# Editing a nanobody against an endonuclease domain-containing protein

The target, an endonuclease domain-containing protein: MAAPRRARAKRMRREPTEAEKLFWWEIRDRRLEGHKFKRQYLVAGYIADFVCLERKLIIELDGGQHSETTEYDAKRSADLQVHGFRVLRIWNAEIFKNMEGVIDAVLAELGSSSPSPSP

The starting nanobody, numbered sequentially along its chain: QVQLQESGGGLVQAGGSLRLSCAASGGTVSDYLMGWFRQAPGKEREFVAASATEDDFTYYADSVRGRFTISRDNAKNTVYLEMNSLKPEDTAVYYCAALRDKSILLFLRGNADFWGQGTQVTVSS

In silico complex, binder last:
Amino acid sequence: MAAPRRARAKRMRREPTEAEKLFWWEIRDRRLEGHKFKRQYLVAGYIADFVCLERKLIIELDGGQHSETTEYDAKRSADLQVHGFRVLRIWNAEIFKNMEGVIDAVLAELGSSSPSPSP
Amino acid sequence: QVQLQESGGGLVQAGGSLRLSCAASGGTVSDYLMGWFRQAPGKEREFVAASATEDDFTYYADSVRGRFTISRDNAKNTVYLEMNSLKPEDTAVYYCAALRDKSILLFLRGNADFWGQGTQVTVSS
Repeated sequence: MAAPRRARAKRMRREPTEAEKLFWWEIRDRRLEGHKFKRQYLVAGYIADFVCLERKLIIELDGGQHSETTEYDAKRSADLQVHGFRVLRIWNAEIFKNMEGVIDAVLAELGSSSPSPSP
Repeated sequence: QVQLQESGGGLVQAGGSLRLSCAASGGTVSDYLMGWFRQAPGKEREFVAASATEDDFTYYADSVRGRFTISRDNAKNTVYLEMNSLKPEDTAVYYCAALRDKSILLFLRGNADFWGQGTQVTVSS
């Protein structure tokens, strides 16, 4: 019997989820108070769902499914923090149920007041 | 001034299908986030579906995902809502809406620049 294959690196790119597509639609092209976000961007050896490099804010969308151990997640968070990044984790359900609250939380982490979207 | 005119509503049995149309004039649908909302008696108007030309963006409320399809025909300046597997809960007046800003958040809050007058959809059990 062949030995088990080694686990693949967590840095492989994947298709965006529906929550990721919706969130990107709102924040793309500096639409969120002029802040530039990148998606699926390599930071400190890890692929971030979204990152604002200028403000060192990483946003991670979580559907409740984990493909790695708790030890891996702790190391990832620590490595990112050593590089000066803050990580904001958002449940996918909040994207669908309360996008306004999500945007408010992101703006608070960016250090800006959360303006009401205007007509 | 953009004007939106819905059509295609009617009475249909549960499990049936309808296609709604929204013809636009005074503006070009490709310049807007286009969408459908609905309002049942005694309830607040709620988001149903949205479409934009960029990235072929579409988004659906959970209650209709997999059953409804929004589409557009830019040459006819028209947006469609194909409704399949209809349920009595889908009974409502359906409104077409247009938003220049293209923010899905604004749509989800019920904001739009232009609204049609609505078309009635009634699904009998």

All structures and binding effects described here are computed predictions, and none has been measured.

1. Q: If the binder carried F57M, I104V and L105N, would its predicted binding get stronger? A: No, it is predicted to weaken greatly, with no reliable pose. In the parent sequence (the best design so far), F57 in CDR2 rests on target W25. In CDR3, I104 lies against target L22, W25 and E26, and L105 against target M99 and E100. Smaller or more polar side chains probably cover this helical surface less well.

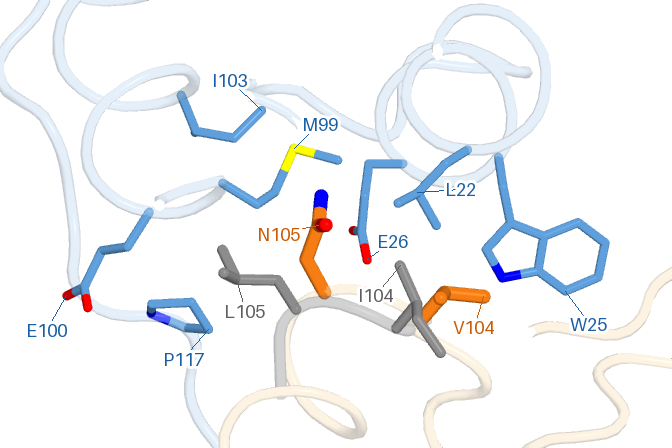
L105N and I104V laid onto the parent's pose near target L22, W25, E26, M99 and E100, with old side chains gray, new ones orange and target residues blue. Dashes in these pictures mark polar contacts in a single prediction; the discussion ignores those that don't recur across predictions.

2. Q: Consider A52N with Y59I. Does the pair raise, lower or preserve predicted binding? A: It lowers predicted binding sharply. In the parent's CDR2, A52 touches target W25 and Y59 touches target L22. A larger, polar residue beside the tryptophan or the loss of the tyrosine ring could be responsible, but the variant's placement is too uncertain to tell.

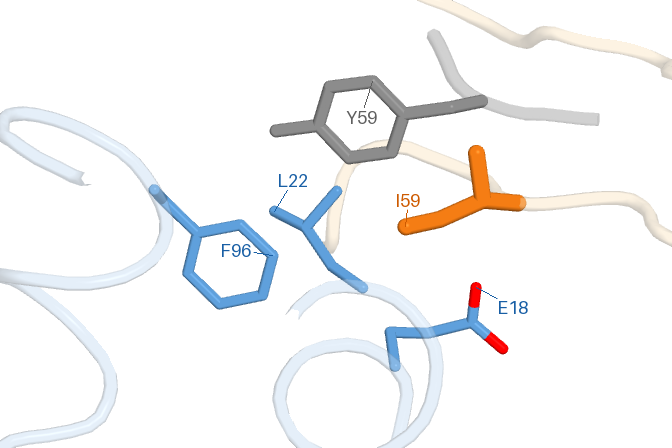
Y59I with target E18, L22 and F96.

3. Q: Following Y59I and K102I, how does the binder compare with the parent sequence? A: It is predicted to bind far worse, with no dependable pose. The parent's K102, in CDR3, makes a backbone hydrogen bond to target W25, which isoleucine could in principle keep. Both variants with Y59I fare badly, hinting that the ring against target L22 matters, although neither isolates that edit.

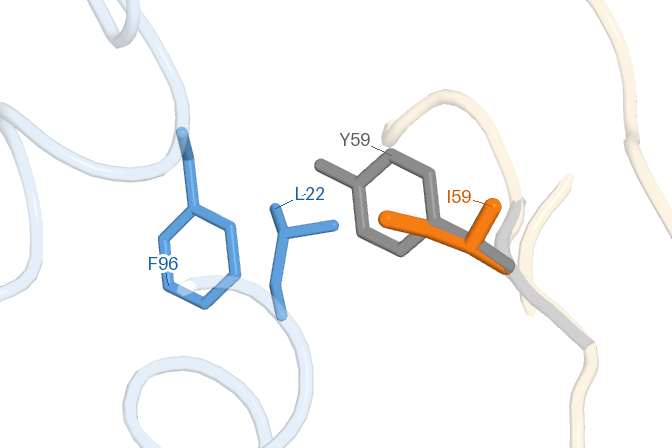
Y59I laid onto the parent's pose beside target L22 and F96.

4. Q: Which better describes the variant with F57L and L105M: a stronger binder than the parent sequence, or a weaker one? A: A weaker one, by prediction. Both edits preserve hydrophobic character, at sites facing target W25 and target M99 and E100 respectively. Leucine may be a poor substitute for an aromatic ring against tryptophan, though there is no trustworthy pose to check.

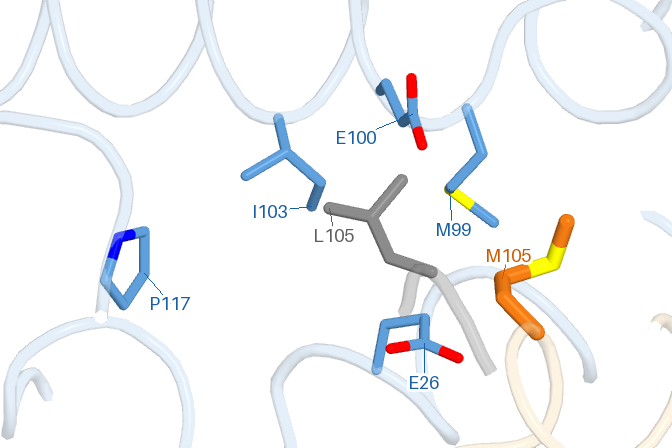
L105M with target E26, M99 and E100.

5. Q: Assume A52Y, F57Y and S103E are introduced. Is binding predicted to drop? A: Yes, it is predicted to drop steeply, leaving the pose unresolved. The parent's S103, in CDR3, hydrogen-bonds to target E26, so glutamate here would bring like charges together. The two tyrosines may also crowd target W25, which the parent's A52 and F57 both touch.

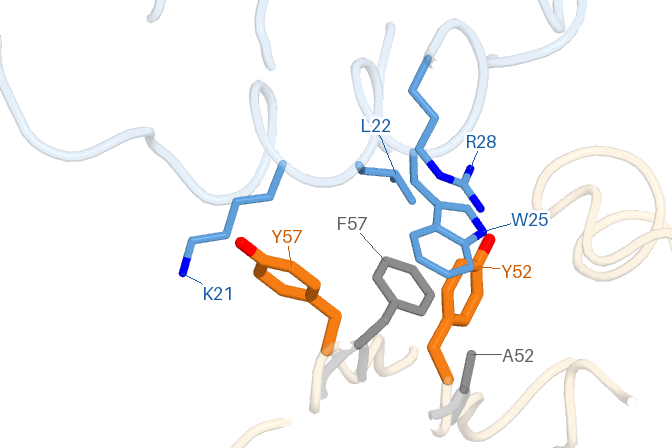
F57Y and A52Y laid onto the parent's pose near target K21, L22, W25 and R28.

6. Q: Does the variant with L105M and R109K lose predicted affinity? A: No, it gains predicted affinity and becomes the parent sequence. Binder M105 keeps leucine's backbone hydrogen bond to target E26 and its contacts with M99 and E100, and now also packs against E26. In the same loop, K109 retains the salt bridge to target E100 without arginine's packing. Elsewhere, binder T58 gains a backbone hydrogen bond to target K21, and framework R65 a salt bridge to target E18. Flexible methionine may help the binder settle, but the credit belongs to the pair.

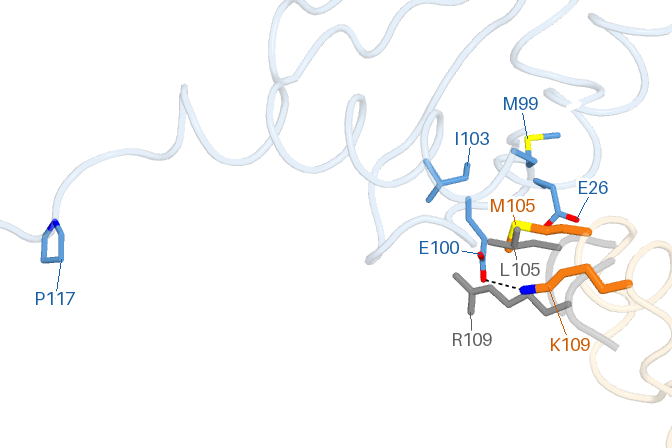
L105M and R109K with target E26, M99 and E100.

7. Q: If the binder carried D55Y, I104Y and K109E, would its predicted binding get stronger? A: No, it is expected to weaken greatly, and no clear pose emerges. K109E replaces the positive partner of target E100 with a negative charge, which probably repels it. Tyrosine may also be too bulky for I104's place against target L22, W25 and E26. The parent's D55, in CDR2, only grazes target W24 and R39.

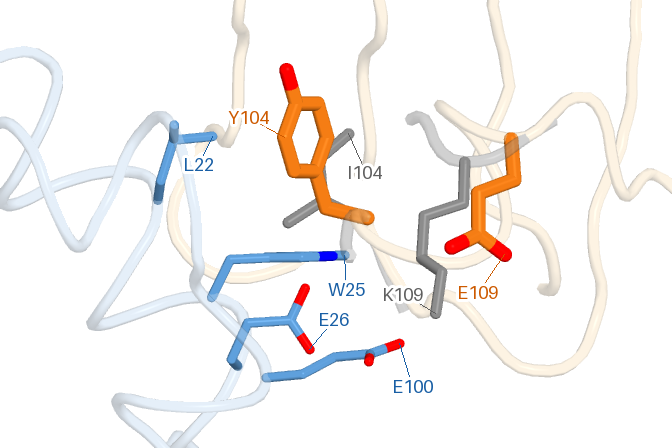
I104Y and K109E with target L22, W25, E26 and E100.

8. Q: Consider I104M with L108Q. Does the pair raise, lower or preserve predicted binding? A: It raises predicted binding, and both CDR3 edits join the parent sequence. Binder M104 still lies against target L22 and W25 and keeps the backbone hydrogen bond to E26, while giving up isoleucine's packing on that glutamate. Binder Q108 brushes target L22, whereas L108 has no lasting contact. An unbranched chain at 104 may fit more comfortably, but these small contact changes do not clearly explain the gain.

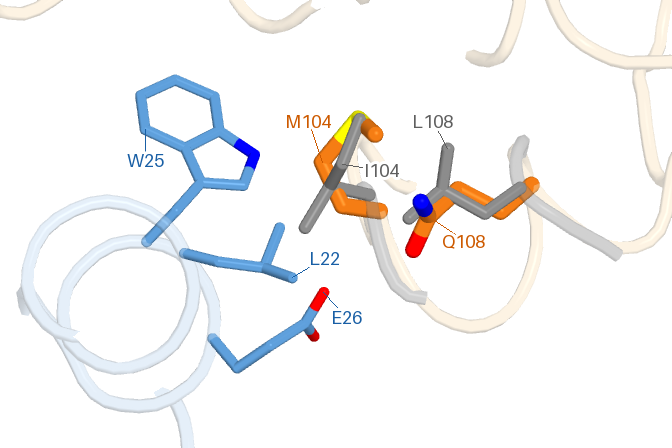
I104M and L108Q with target L22, W25 and E26.

9. Q: Following L33T and S103N, how does the binder compare with the parent sequence? A: It is predicted to bind far worse and cannot be placed reliably. The parent's L33, in CDR1, only skims target W25, while S103 hydrogen-bonds to target E26. Asparagine can also donate a hydrogen bond, but its larger amide may not suit the spacing. L33T could contribute too.

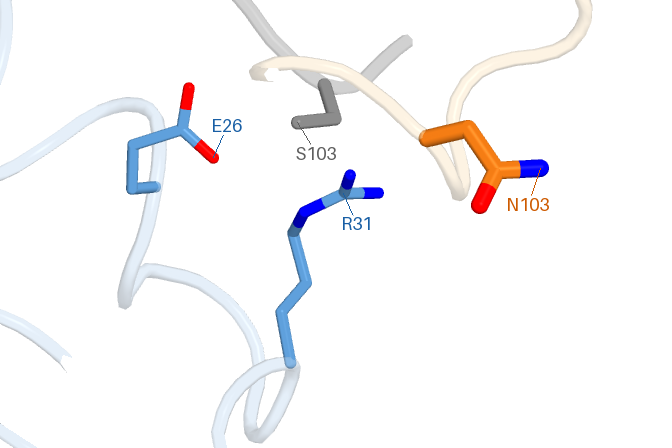
S103N laid onto the parent's pose beside target E26 and R31.

10. Q: Which better describes the variant with D55E, F57P and Y59W: a stronger binder than the parent sequence, or a weaker one? A: A much weaker one, by prediction, with an uncertain pose. In the parent, D55 now forms a salt bridge with target R39, F57 meets target W25, and Y59 meets target L22. Glutamate keeps the charge and tryptophan stays aromatic, so proline is the likeliest culprit: it removes an aromatic ring and constrains the CDR2 backbone.

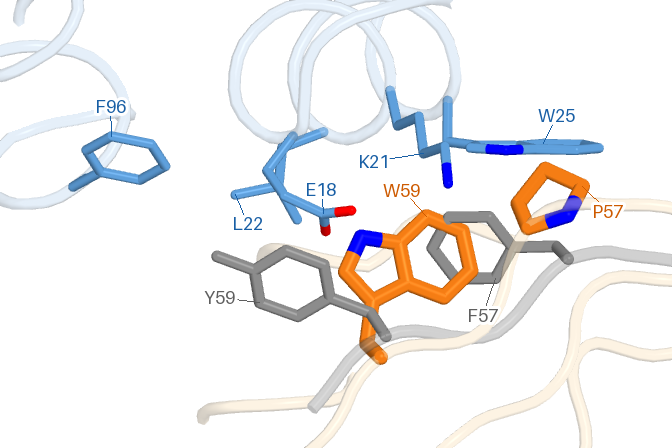
Y59W and F57P with target E18, K21, L22, W25 and F96.

11. Q: Assume A52P and D55Y are introduced. Is binding predicted to drop? A: Yes, a large drop is predicted. Tyrosine cannot make D55's salt bridge to target R39, and proline may distort CDR2 where A52 meets target W25. Without a convincing pose, both explanations remain tentative.

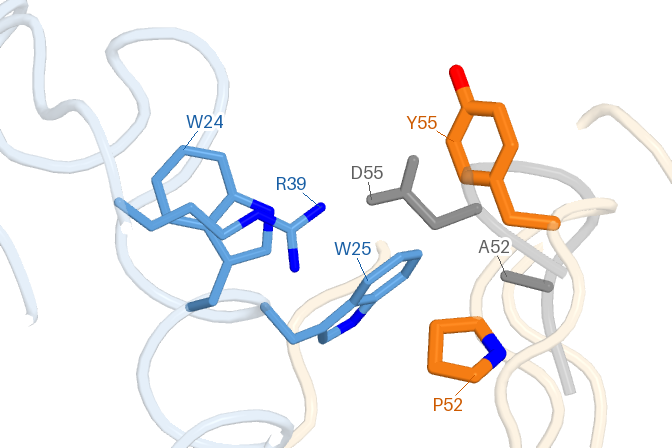
D55Y and A52P laid onto the parent's pose near target W24, W25 and R39.

12. Q: Does the variant with L33M and M104I lose predicted affinity? A: Yes, much predicted affinity is lost. Binder M33 turns a glancing touch on target W25 into packing, and I104 regains packing against target E26 while keeping methionine's contacts. Binder Y59 also reaches target E18. However, binder D55 loses its salt bridge to target R39, and binder R65 its packing on target E18. These distant losses may outweigh the added contacts.

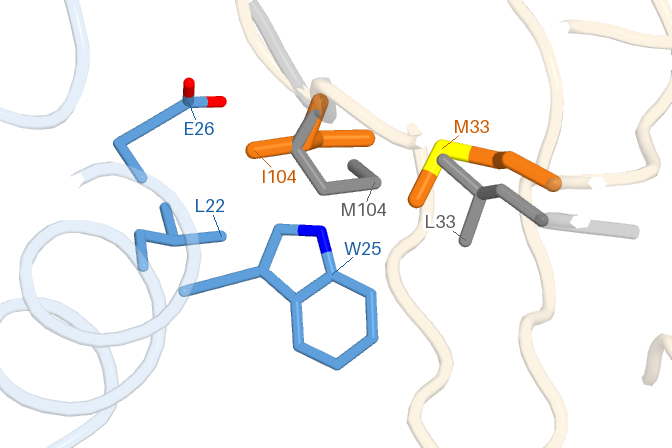
M104I and L33M with target L22, W25 and E26.

13. Q: If the binder carried Y59W, D101N and N111R, would its predicted binding get stronger? A: Yes, it is predicted to strengthen, and all three edits enter the parent sequence. Where Y59 rests on target L22, the broader W59 spans target E18, K21, L22 and F96. In CDR3, N101 loses aspartate's salt bridge and backbone hydrogen bond to target R31, and position 111 has no stable contact before or after. Binder D55 gains a salt bridge to target R28, while binder K102 packs against target W25 but approaches the like charge of target R31. The wider ring plausibly helps offset these costs, though its effect is not isolated.

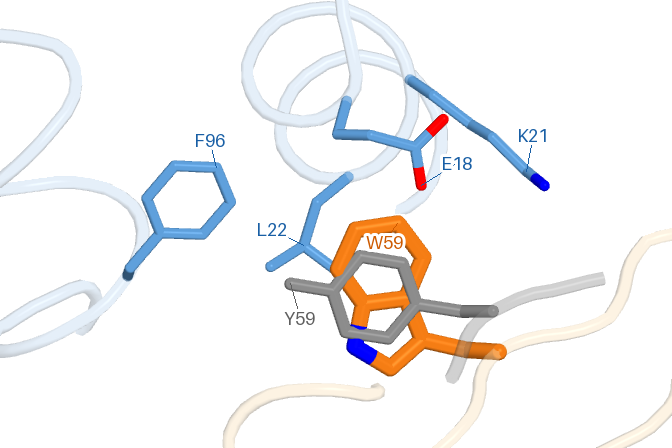
Y59W with target E18, K21, L22 and F96.

14. Q: Consider S103T with K109R. Does the pair raise, lower or preserve predicted binding? A: It lowers predicted binding greatly. Binder R109 keeps the salt bridge to target E100, but T103 loses serine's hydrogen bond and scarcely reaches target E26. Threonine's extra methyl group may turn the hydroxyl away from its partner.

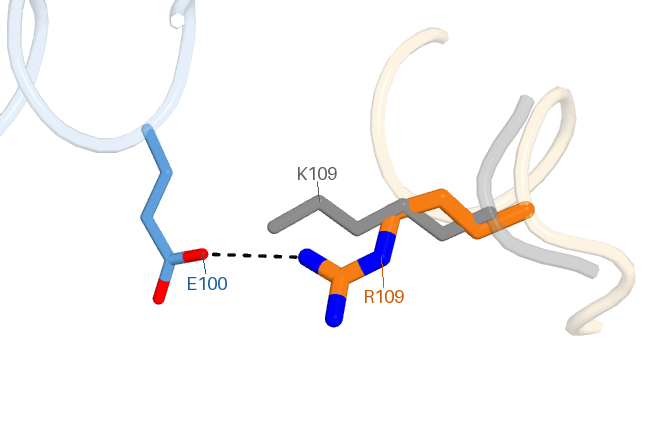
K109R with target E100.

15. Q: Following W59Y and S103Q, how does the binder compare with the parent sequence? A: It is predicted to bind far worse. Binder Y59 keeps target L22 but gives up E18, K21 and F96, and Q103 merely grazes target E26, without the hydrogen bond. Both losses probably matter. New packing of binder R65 on target E18, and of binder M105 on target I103, does not compensate.

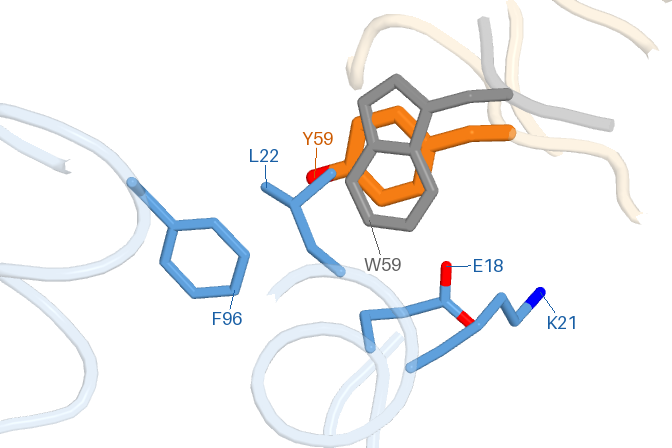
W59Y with target E18, K21, L22 and F96.

16. Q: Which better describes the variant with D55F and S103T: a stronger binder than the parent sequence, or a weaker one? A: A much weaker one, by prediction. Binder F55 lies against target R28 but cannot make aspartate's salt bridge, and T103 hydrogen-bonds to target R31 instead of E26. Binder N101 gains a backbone hydrogen bond to target R31, binder K102 is relieved of that arginine's nearby charge, and binder M105 touches target I103. The lost polar pairings seem to count for more.

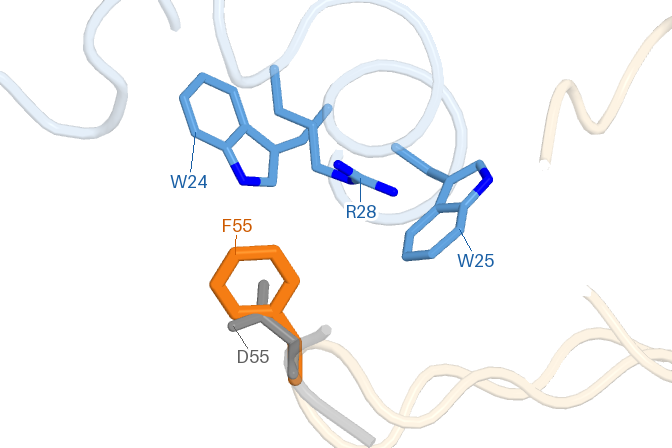
D55F with target W24, W25 and R28.

The best design is variant 13, which carries Y59W, D101N, I104M, L105M, L108Q, R109K and N111R. It is predicted to bind far better than the starting nanobody, and its interface is modelled with moderate confidence.

Final sequence: QVQLQESGGGLVQAGGSLRLSCAASGGTVSDYLMGWFRQAPGKEREFVAASATEDDFTWYADSVRGRFTISRDNAKNTVYLEMNSLKPEDTAVYYCAALRNKSMMLFQKGRADFWGQGTQVTVSS

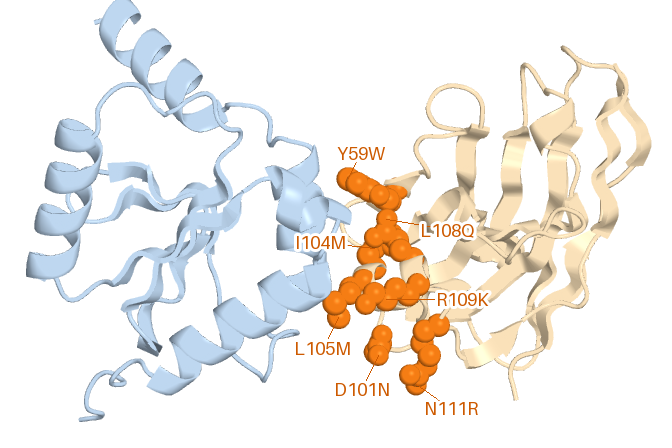
The final complex, with the target pale blue, the binder pale orange and side chains that differ from the start as orange spheres.

The predictions favor a binder that covers the target's helical surface with aromatic and flexible hydrophobic side chains. Around target W25, that means small A52 and aromatic F57, supported by E54 and K102. Binder W59 supplies a broad ring across target E18, K21, L22 and F96. Methionine suits binder position 104, against target L22 and W25, and position 105, against target M99 and E100, with both making backbone hydrogen bonds to target E26.

Among polar contacts, the predictions favor serine at binder 103 for target E26, an acidic residue at 55 for target R28 or R39, and positive residues at 109 and 65 for target E100 and E18. They disfavor variants that enlarge binder S103, put proline at 52 or 57, remove the aromatic ring at 57 or 59, place an aromatic residue at 55, or reverse the charge at 109. Because every variant combines edits, each of these preferences is an inference.